# Fitting a nanobody to a phage-related protein

An exposed strand beside a group of helices poses a mixed chemical problem. Its backbone needs precisely placed hydrogen-bond partners, while the surrounding surface offers nonpolar side chains to cover and charged ones that are costly to bury. The target here, a phage-related protein, presents such a site to a nanobody.

Target sequence: MKMPKPVEFRGSALDDLRSFPSDARREAGHQIDQVQNGHEPADWKPMPTVGKGVREIRIRDAGDAFRVIYVAKLGDTVYILHCFQKKTQKTAKGDLHLAEQRYRDLLKELGR

Starting nanobody: QVQLQESGGGLVAAGGSLRLSCAASGNISSLDTAGWYRQAPGKERELVASITRSGTAYYADSVKGRFTISRDNAKNTVYLAMASLKPEDTAVYYCAATTDGGFTIISTSESFYDYWGQGTQVTVSS

The two are predicted to dock like this:
């Protein structure tokens, strides 16, 4: 019997995820569920500029792009750092800074 | 508006069993993820068990093998069967749930759960 790693949402990440359109939110939830059960998301990339072990889940909905930035290798918990809609390259820079700050705060909280 | 009501708490001798129930009512069509938290005197509230709409369950290490979470989706009711109870299990037990459709996630974040019951006391005597 496999028990999933529980998910912890950092900062406003849960509220941001809940603001996704219904289909994107459901798909994000499905991909996060895959991660907490030890599987890789269907479409993801590494995010080393945010931190070691950090990944980005990539979701498309009706031509819009959505992202979930997470880390799962810091222990027995999947940490959701930031959830956002990718609108332009410029908004990705601000989103990367927020995810990076939450990653650093998380490491400090965990004593790492 | 959703209301969660726990029942089934009480006093039980160590080694005994209890079954908690949590019934959801109000302006709701279905529960998504539901769980049980507990708070012992002088301690922080902790997640004990959680269950998704599809039935995937999570248990804290302290209760694995002794507690079983289950649900009846038609009745919007969640259960916690507690066996081999220890004095350390003495606490107020809170039902918690979310109704944001599309999620099958197990979360330890209290903010994930939108609705909370008033709590039911479980006391395990030595």
């Amino acid at each position: 019997m496999k028990m999933p790693k529980p998910v912890e949402f950092r900062g406003s990440a849960l509220d941001d995820l809940r603001s996704f359109p219904s289909d994107a939110r459901r798909e994000a939830g499905h991909q996060i569920d895959q991660v907490q059960n030890g599987h890789e998301p269907a479409d993801w990339k590494p995010m080393p500029t945010v931190g070691k072990g950090v990944r980005e889940i990539r979701i498309r909905d009706a031509g819009d792009a959505f992202r979930v930035i997470y880390v799962a290798k810091l222990g027995d918990t999947v940490y959701i750092l930031h959830c956002f809609q990718k609108k332009t390259q410029k908004t990705a820079k601000g989103d990367l800074h927020l995810a990076e700050q939450r990653y650093r705060d998380l490491l400090k909280e965990l004593g790492r | 508006q959703v209301q969660l009501q726990e029942s089934g708490g009480g006093l039980v001798a160590a080694g005994g069993s209890l079954r908690l129930s949590c019934a959801a009512s109000g302006n709701i069509s279905s529960l998504d993820t539901a769980g049980w938290y507990r708070q012992a005197p002088g301690k922080e509230r902790e997640l004990v068990a959680s269950i998704t709409r599809s039935g995937t369950a999570y248990y804290a290490d302290s209760v694995k093998g002794r507690f079983t979470i289950s649900r009846d989706n038609a009745k919007n009711t969640v259960y916690l069967a507690m066996a081999s109870l220890k004095p350390e299990d003495t606490a107020v037990y809170y039902c918690a749930a979310t109704t944001d459709g599309g999620f099958t996630i197990i979360s330890t974040s209290e903010s994930f759960y939108d609705y909370w019951g008033q709590g039911t006391q479980v006391t395990v005597s030595s």

Numbering is sequential along each chain and follows no antibody scheme. Initially, the binder's CDR2 loop rests on target Met3, Pro4 and Pro6, while its CDR3 loop follows the target strand from Val7 to Phe9 and reaches the helices. Each mutant is made from, and compared with, the best design so far, called the incumbent. All structures and effects described here are computed predictions, untested by experiment.

1. The edit p.Thr104Ile is predicted to impair binding severely. Threonine brushes target Asp33 and Gln36, whereas isoleucine presses against that aspartate. A hydrocarbon may shield the carboxylate from water without offering it a partner.

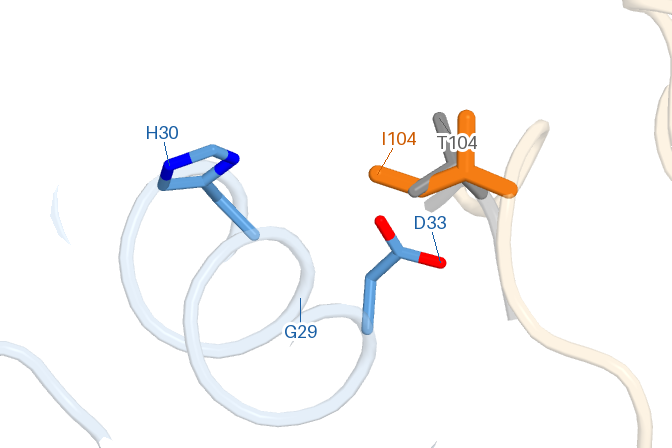
The edit p.Thr104Ile beside target Gly29, His30 and Asp33, with the old side chain gray, the new one orange and target residues blue. Each close-up shows one of several predicted models, with close polar atoms joined by dashes; the text follows the consensus of the predictions, so the two can differ.

2. The pair p.Ser109Met + p.Phe112Asn is predicted to be strongly deleterious. In the incumbent, Ser109 hydrogen-bonds to the backbone of target Phe9, while binder Phe112 covers target Leu14 and bonds through its backbone to target Arg18. The mutant cannot be placed reliably on the target, and neither edit can be blamed alone.

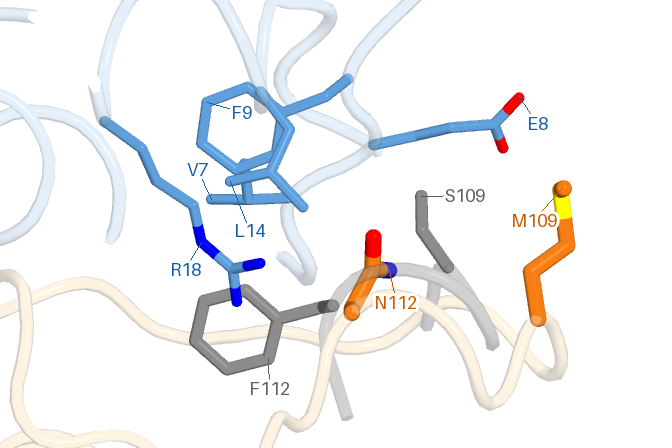
The edits p.Ser109Met + p.Phe112Asn near target Phe9, Leu14 and Arg18.

3. Together, p.Gly101Ala + p.Thr104Ser are predicted to improve binding, and both are carried forward. Where glycine only grazes target Arg25, the alanine backbone hydrogen-bonds to it. Binder residue 104 keeps a faint contact with target Asp33 and leaves target Gln36. Alanine may steady the loop, but the two contributions cannot be separated.

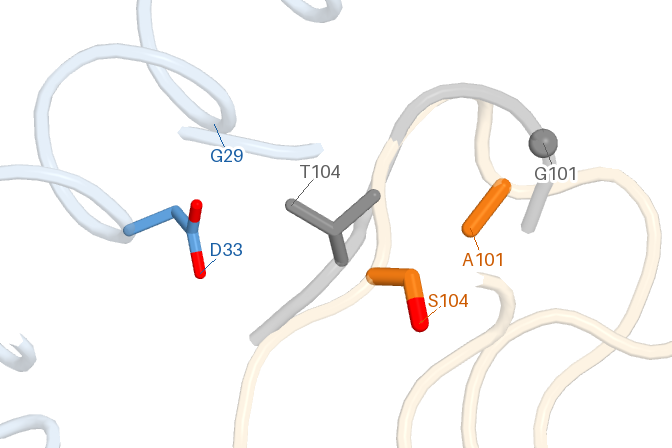
The edits p.Gly101Ala + p.Thr104Ser with target Gly29 and Asp33.

4. The mutant p.Ser109Tyr is predicted to impair binding greatly. In this comparison serine merely skims target Glu8, while tyrosine lies against target Phe9 and Leu14. The added contact does not explain the loss, although a rigid ring may fit the loop poorly.

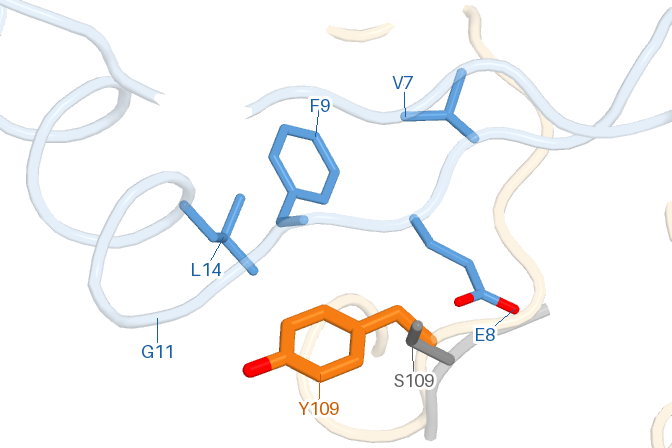
The edit p.Ser109Tyr near target Glu8, Phe9 and Leu14.

5. In CDR2, p.Tyr58Val is predicted to be highly deleterious. Tyrosine rests on target Met3 and Pro6, and the mutant yields no dependable model of the complex. A short, branched side chain probably cannot span these two residues.

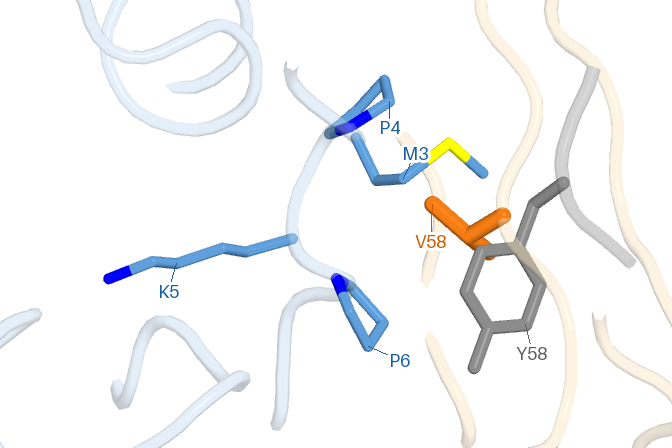
The edit p.Tyr58Val beside target Met3, Pro4, Lys5 and Pro6.

6. At the same position, p.Tyr58Trp is predicted to be beneficial and joins the incumbent. Tryptophan keeps the same partners, target Met3 and Pro6. Taken with the valine result, this suggests that the patch rewards a broad aromatic face.

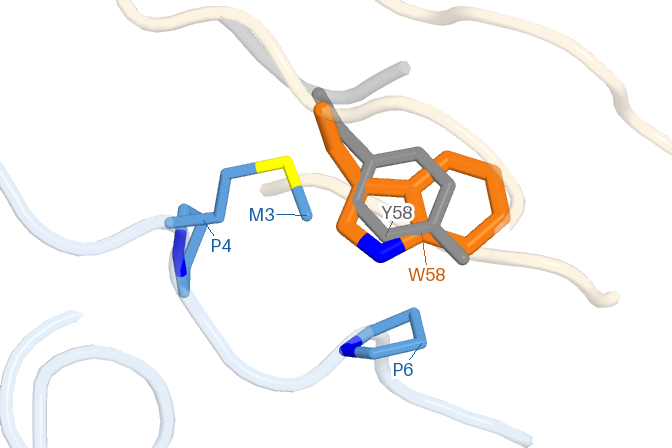
The edit p.Tyr58Trp beside target Met3, Pro4 and Pro6.

7. Combining p.Phe103Tyr + p.Ile106Val is predicted to impair binding. Tyrosine retains phenylalanine's contacts with target Leu17 and Gly29, adds target Arg18 and Arg25, and hydrogen-bonds to the first of these arginines. Valine preserves isoleucine's contact with target Pro6 and its backbone bonds to target Val7 and Gln36. However, binder Thr108 and Ser109 lose their bonds to the target strand, so a shift in the loop may outweigh the local gains.

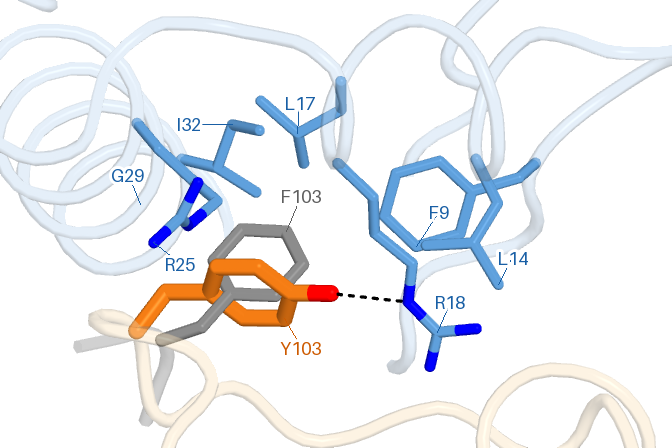
The edit p.Phe103Tyr among target Leu17, Arg18, Arg25 and Gly29.

8. The double mutant p.Thr108Ile + p.Ser109Met is predicted to be deleterious. Binder residue 108 stays on target Pro6 but loses its backbone bond to target Val7. Methionine lies along target Glu8 and Phe9 without serine's bond to the latter. The new packing, including binder Trp58 on target Pro4, apparently fails to compensate.

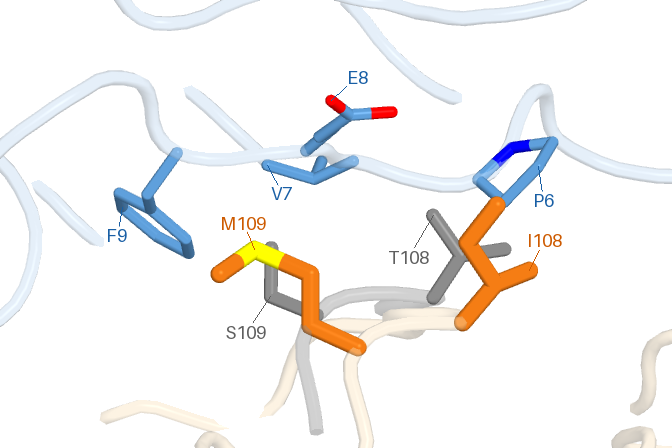
The edits p.Thr108Ile + p.Ser109Met along target Pro6, Val7, Glu8 and Phe9.

9. The edit p.Gly102Leu is predicted to be neutral, so glycine stays. Leucine settles against target Arg25 and Arg26, which glycine scarcely reaches. Covering flexible, charged side chains with hydrocarbon may simply earn little.

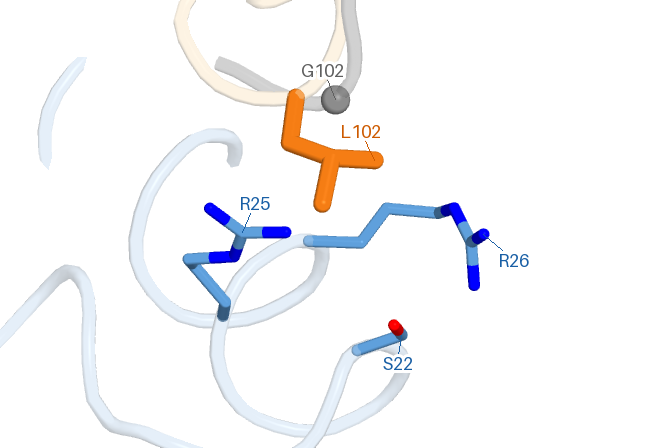
The edit p.Gly102Leu near target Ser22, Arg25 and Arg26.

10. Introducing p.Ser109Gly is predicted to impair binding sharply. Serine's bond to the backbone of target Phe9 gives way to a glancing contact with target Val7, although binder Phe103 gains contact with target Arg18. Losing the hydroxyl and loosening the loop are both plausible costs.

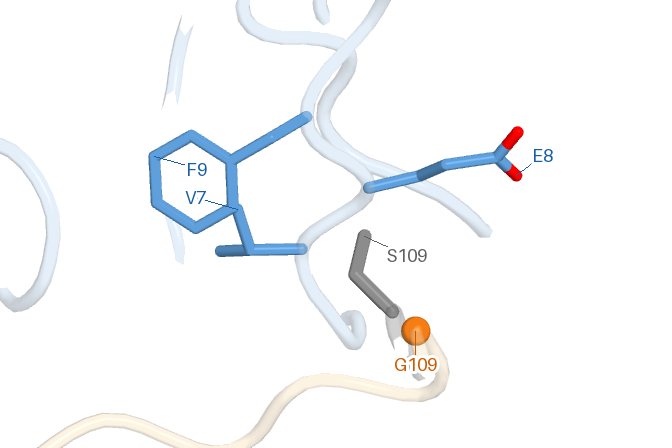
The edit p.Ser109Gly beside target Val7, Glu8 and Phe9.

11. The mutant p.Thr108Trp is predicted to be strongly deleterious. Tryptophan retains target Pro6 and reaches target Thr77, and binder Ser107 gains contact with target Val7. The backbone bond from binder residue 108 to that valine disappears, perhaps a sign that the rigid ring displaces the loop.

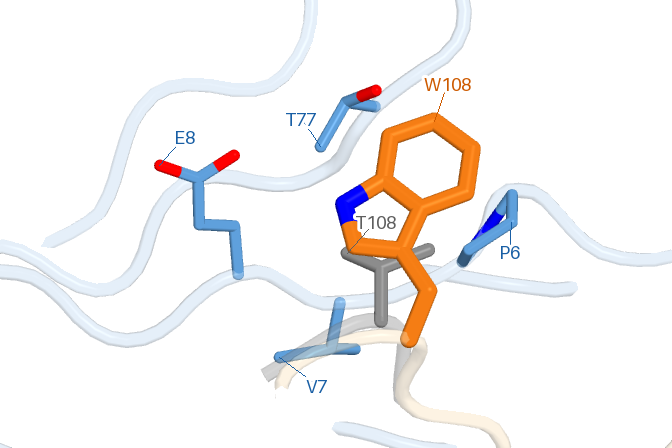
The edit p.Thr108Trp with target Pro6, Val7, Glu8 and Thr77.

12. Jointly, p.Ser104His + p.Ser107Trp are predicted to impair binding severely. In the incumbent, Ser104 grazes target Asp33, and binder Ser107 hydrogen-bonds to the backbone of target Val7. No trustworthy arrangement emerges for the mutant, so crowding at the strand is only a conjecture.

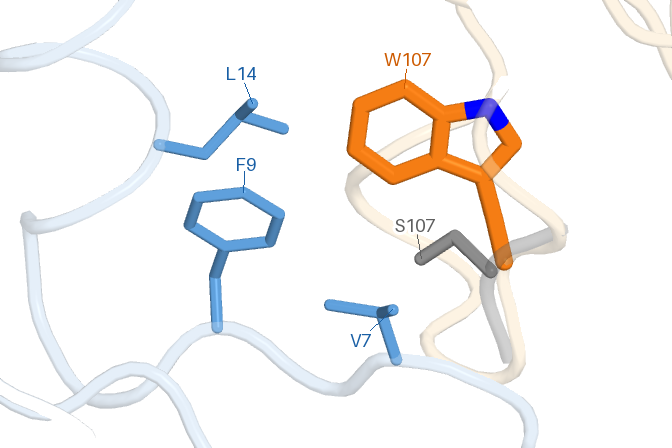
The edit p.Ser107Trp near target Val7, Phe9 and Leu14.

13. The pair p.Ser104Arg + p.Ser109Gly is predicted to be highly deleterious. Like serine, arginine only brushes target Asp33, forming no salt bridge, and it also skims target Gln36. Glycine again forfeits the bond to target Phe9. Binder Phe103 trades target Gly29 for Arg18, and binder Ile105 loses target Phe9 and Asp33. Mutant 10 suggests that the glycine alone could account for the outcome.

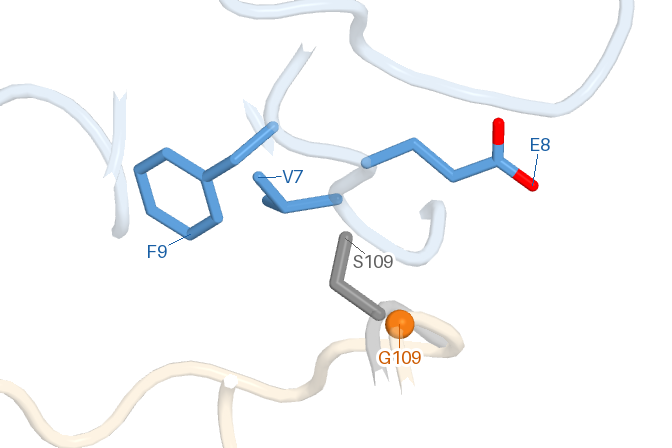
The edit p.Ser109Gly with target Val7, Glu8 and Phe9.

14. The combination p.Thr99Ile + p.Ser109Gln is predicted to improve binding and becomes the incumbent. Binder residue 99 has no persistent target contact before or after. Glutamine keeps serine's bond to the backbone of target Phe9 and adds packing against target Glu8 and Phe9, although binder Thr108 loses its backbone bond to target Val7. Bonding and packing at once may explain the gain, but an indirect contribution from the isoleucine remains possible.

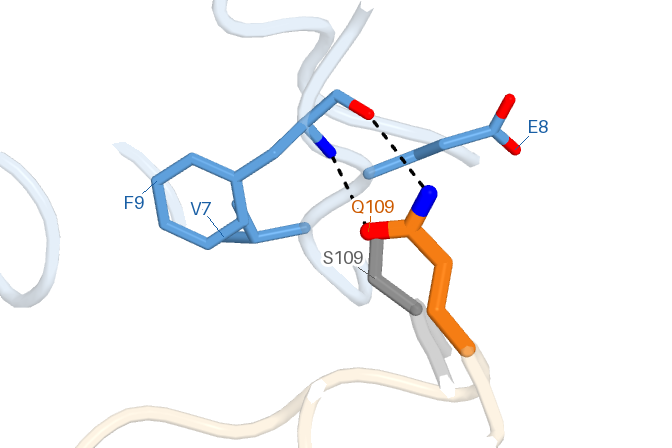
The edit p.Ser109Gln beside target Val7, Glu8 and Phe9.

15. With p.Tyr59Leu + p.Asp114Glu, predicted binding is essentially unchanged, and neither edit is kept. Leucine largely withdraws from target Met3, on which tyrosine rests. Glutamate preserves the salt bridge to target Arg18 and adds packing there. The effects may be small, or they may cancel.

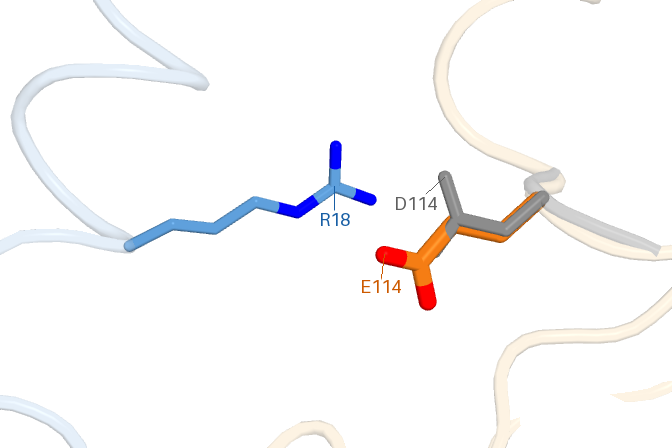
The edit p.Asp114Glu beside target Arg18.

16. The edit p.Thr108Arg is predicted to be neutral, leaving the incumbent in place. Arginine maintains the contact with target Pro6 and adds a hydrogen bond to target Thr77. Its flexibility may make it easier to accommodate than tryptophan, though this incumbent also has no backbone bond left to lose at that position.

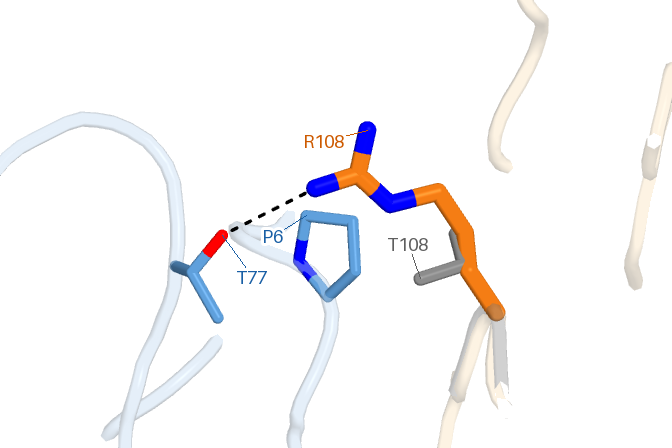
The edit p.Thr108Arg with target Pro6 and Thr77.

The best design overall is mutant 14, which carries p.Tyr58Trp + p.Thr99Ile + p.Gly101Ala + p.Thr104Ser + p.Ser109Gln. Together these edits are predicted to improve binding greatly over the start, and the interface is modelled with confidence.

Final nanobody: QVQLQESGGGLVAAGGSLRLSCAASGNISSLDTAGWYRQAPGKERELVASITRSGTAWYADSVKGRFTISRDNAKNTVYLAMASLKPEDTAVYYCAATIDAGFSIISTQESFYDYWGQGTQVTVSS

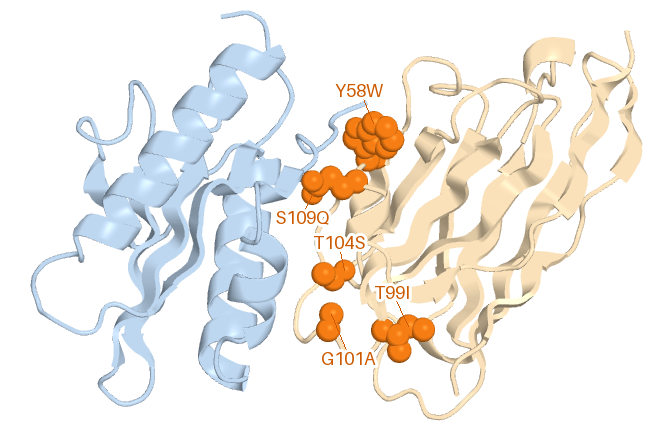
The final complex, with the target pale blue, the binder pale orange and the side chains that differ from the start as orange spheres.

Against this target, the predictions favor a binder that hydrogen-bonds to the exposed strand and covers the nonpolar surface around it. The backbone of binder Ile106 and the small, polar Ser107 engage target Val7. Binder position 109 does best with a side chain that can bond to the backbone of target Phe9, as serine and glutamine do. A large aromatic at binder position 58 suits target Met3 and Pro6, with binder Thr56 and Tyr59 packing alongside.

Toward the helices, the favored design keeps hydrophobic Phe103, Ile105 and Phe112, a backbone bond from its Ala101 to target Arg25, a small polar residue at its position 104, and an acid at its position 114 facing target Arg18. The predictions argue against valine at binder position 58, isoleucine at 104, tryptophan at 108, and glycine or tyrosine at 109. Extra contact alone is a poor guide, since several mutants gain it with no predicted benefit.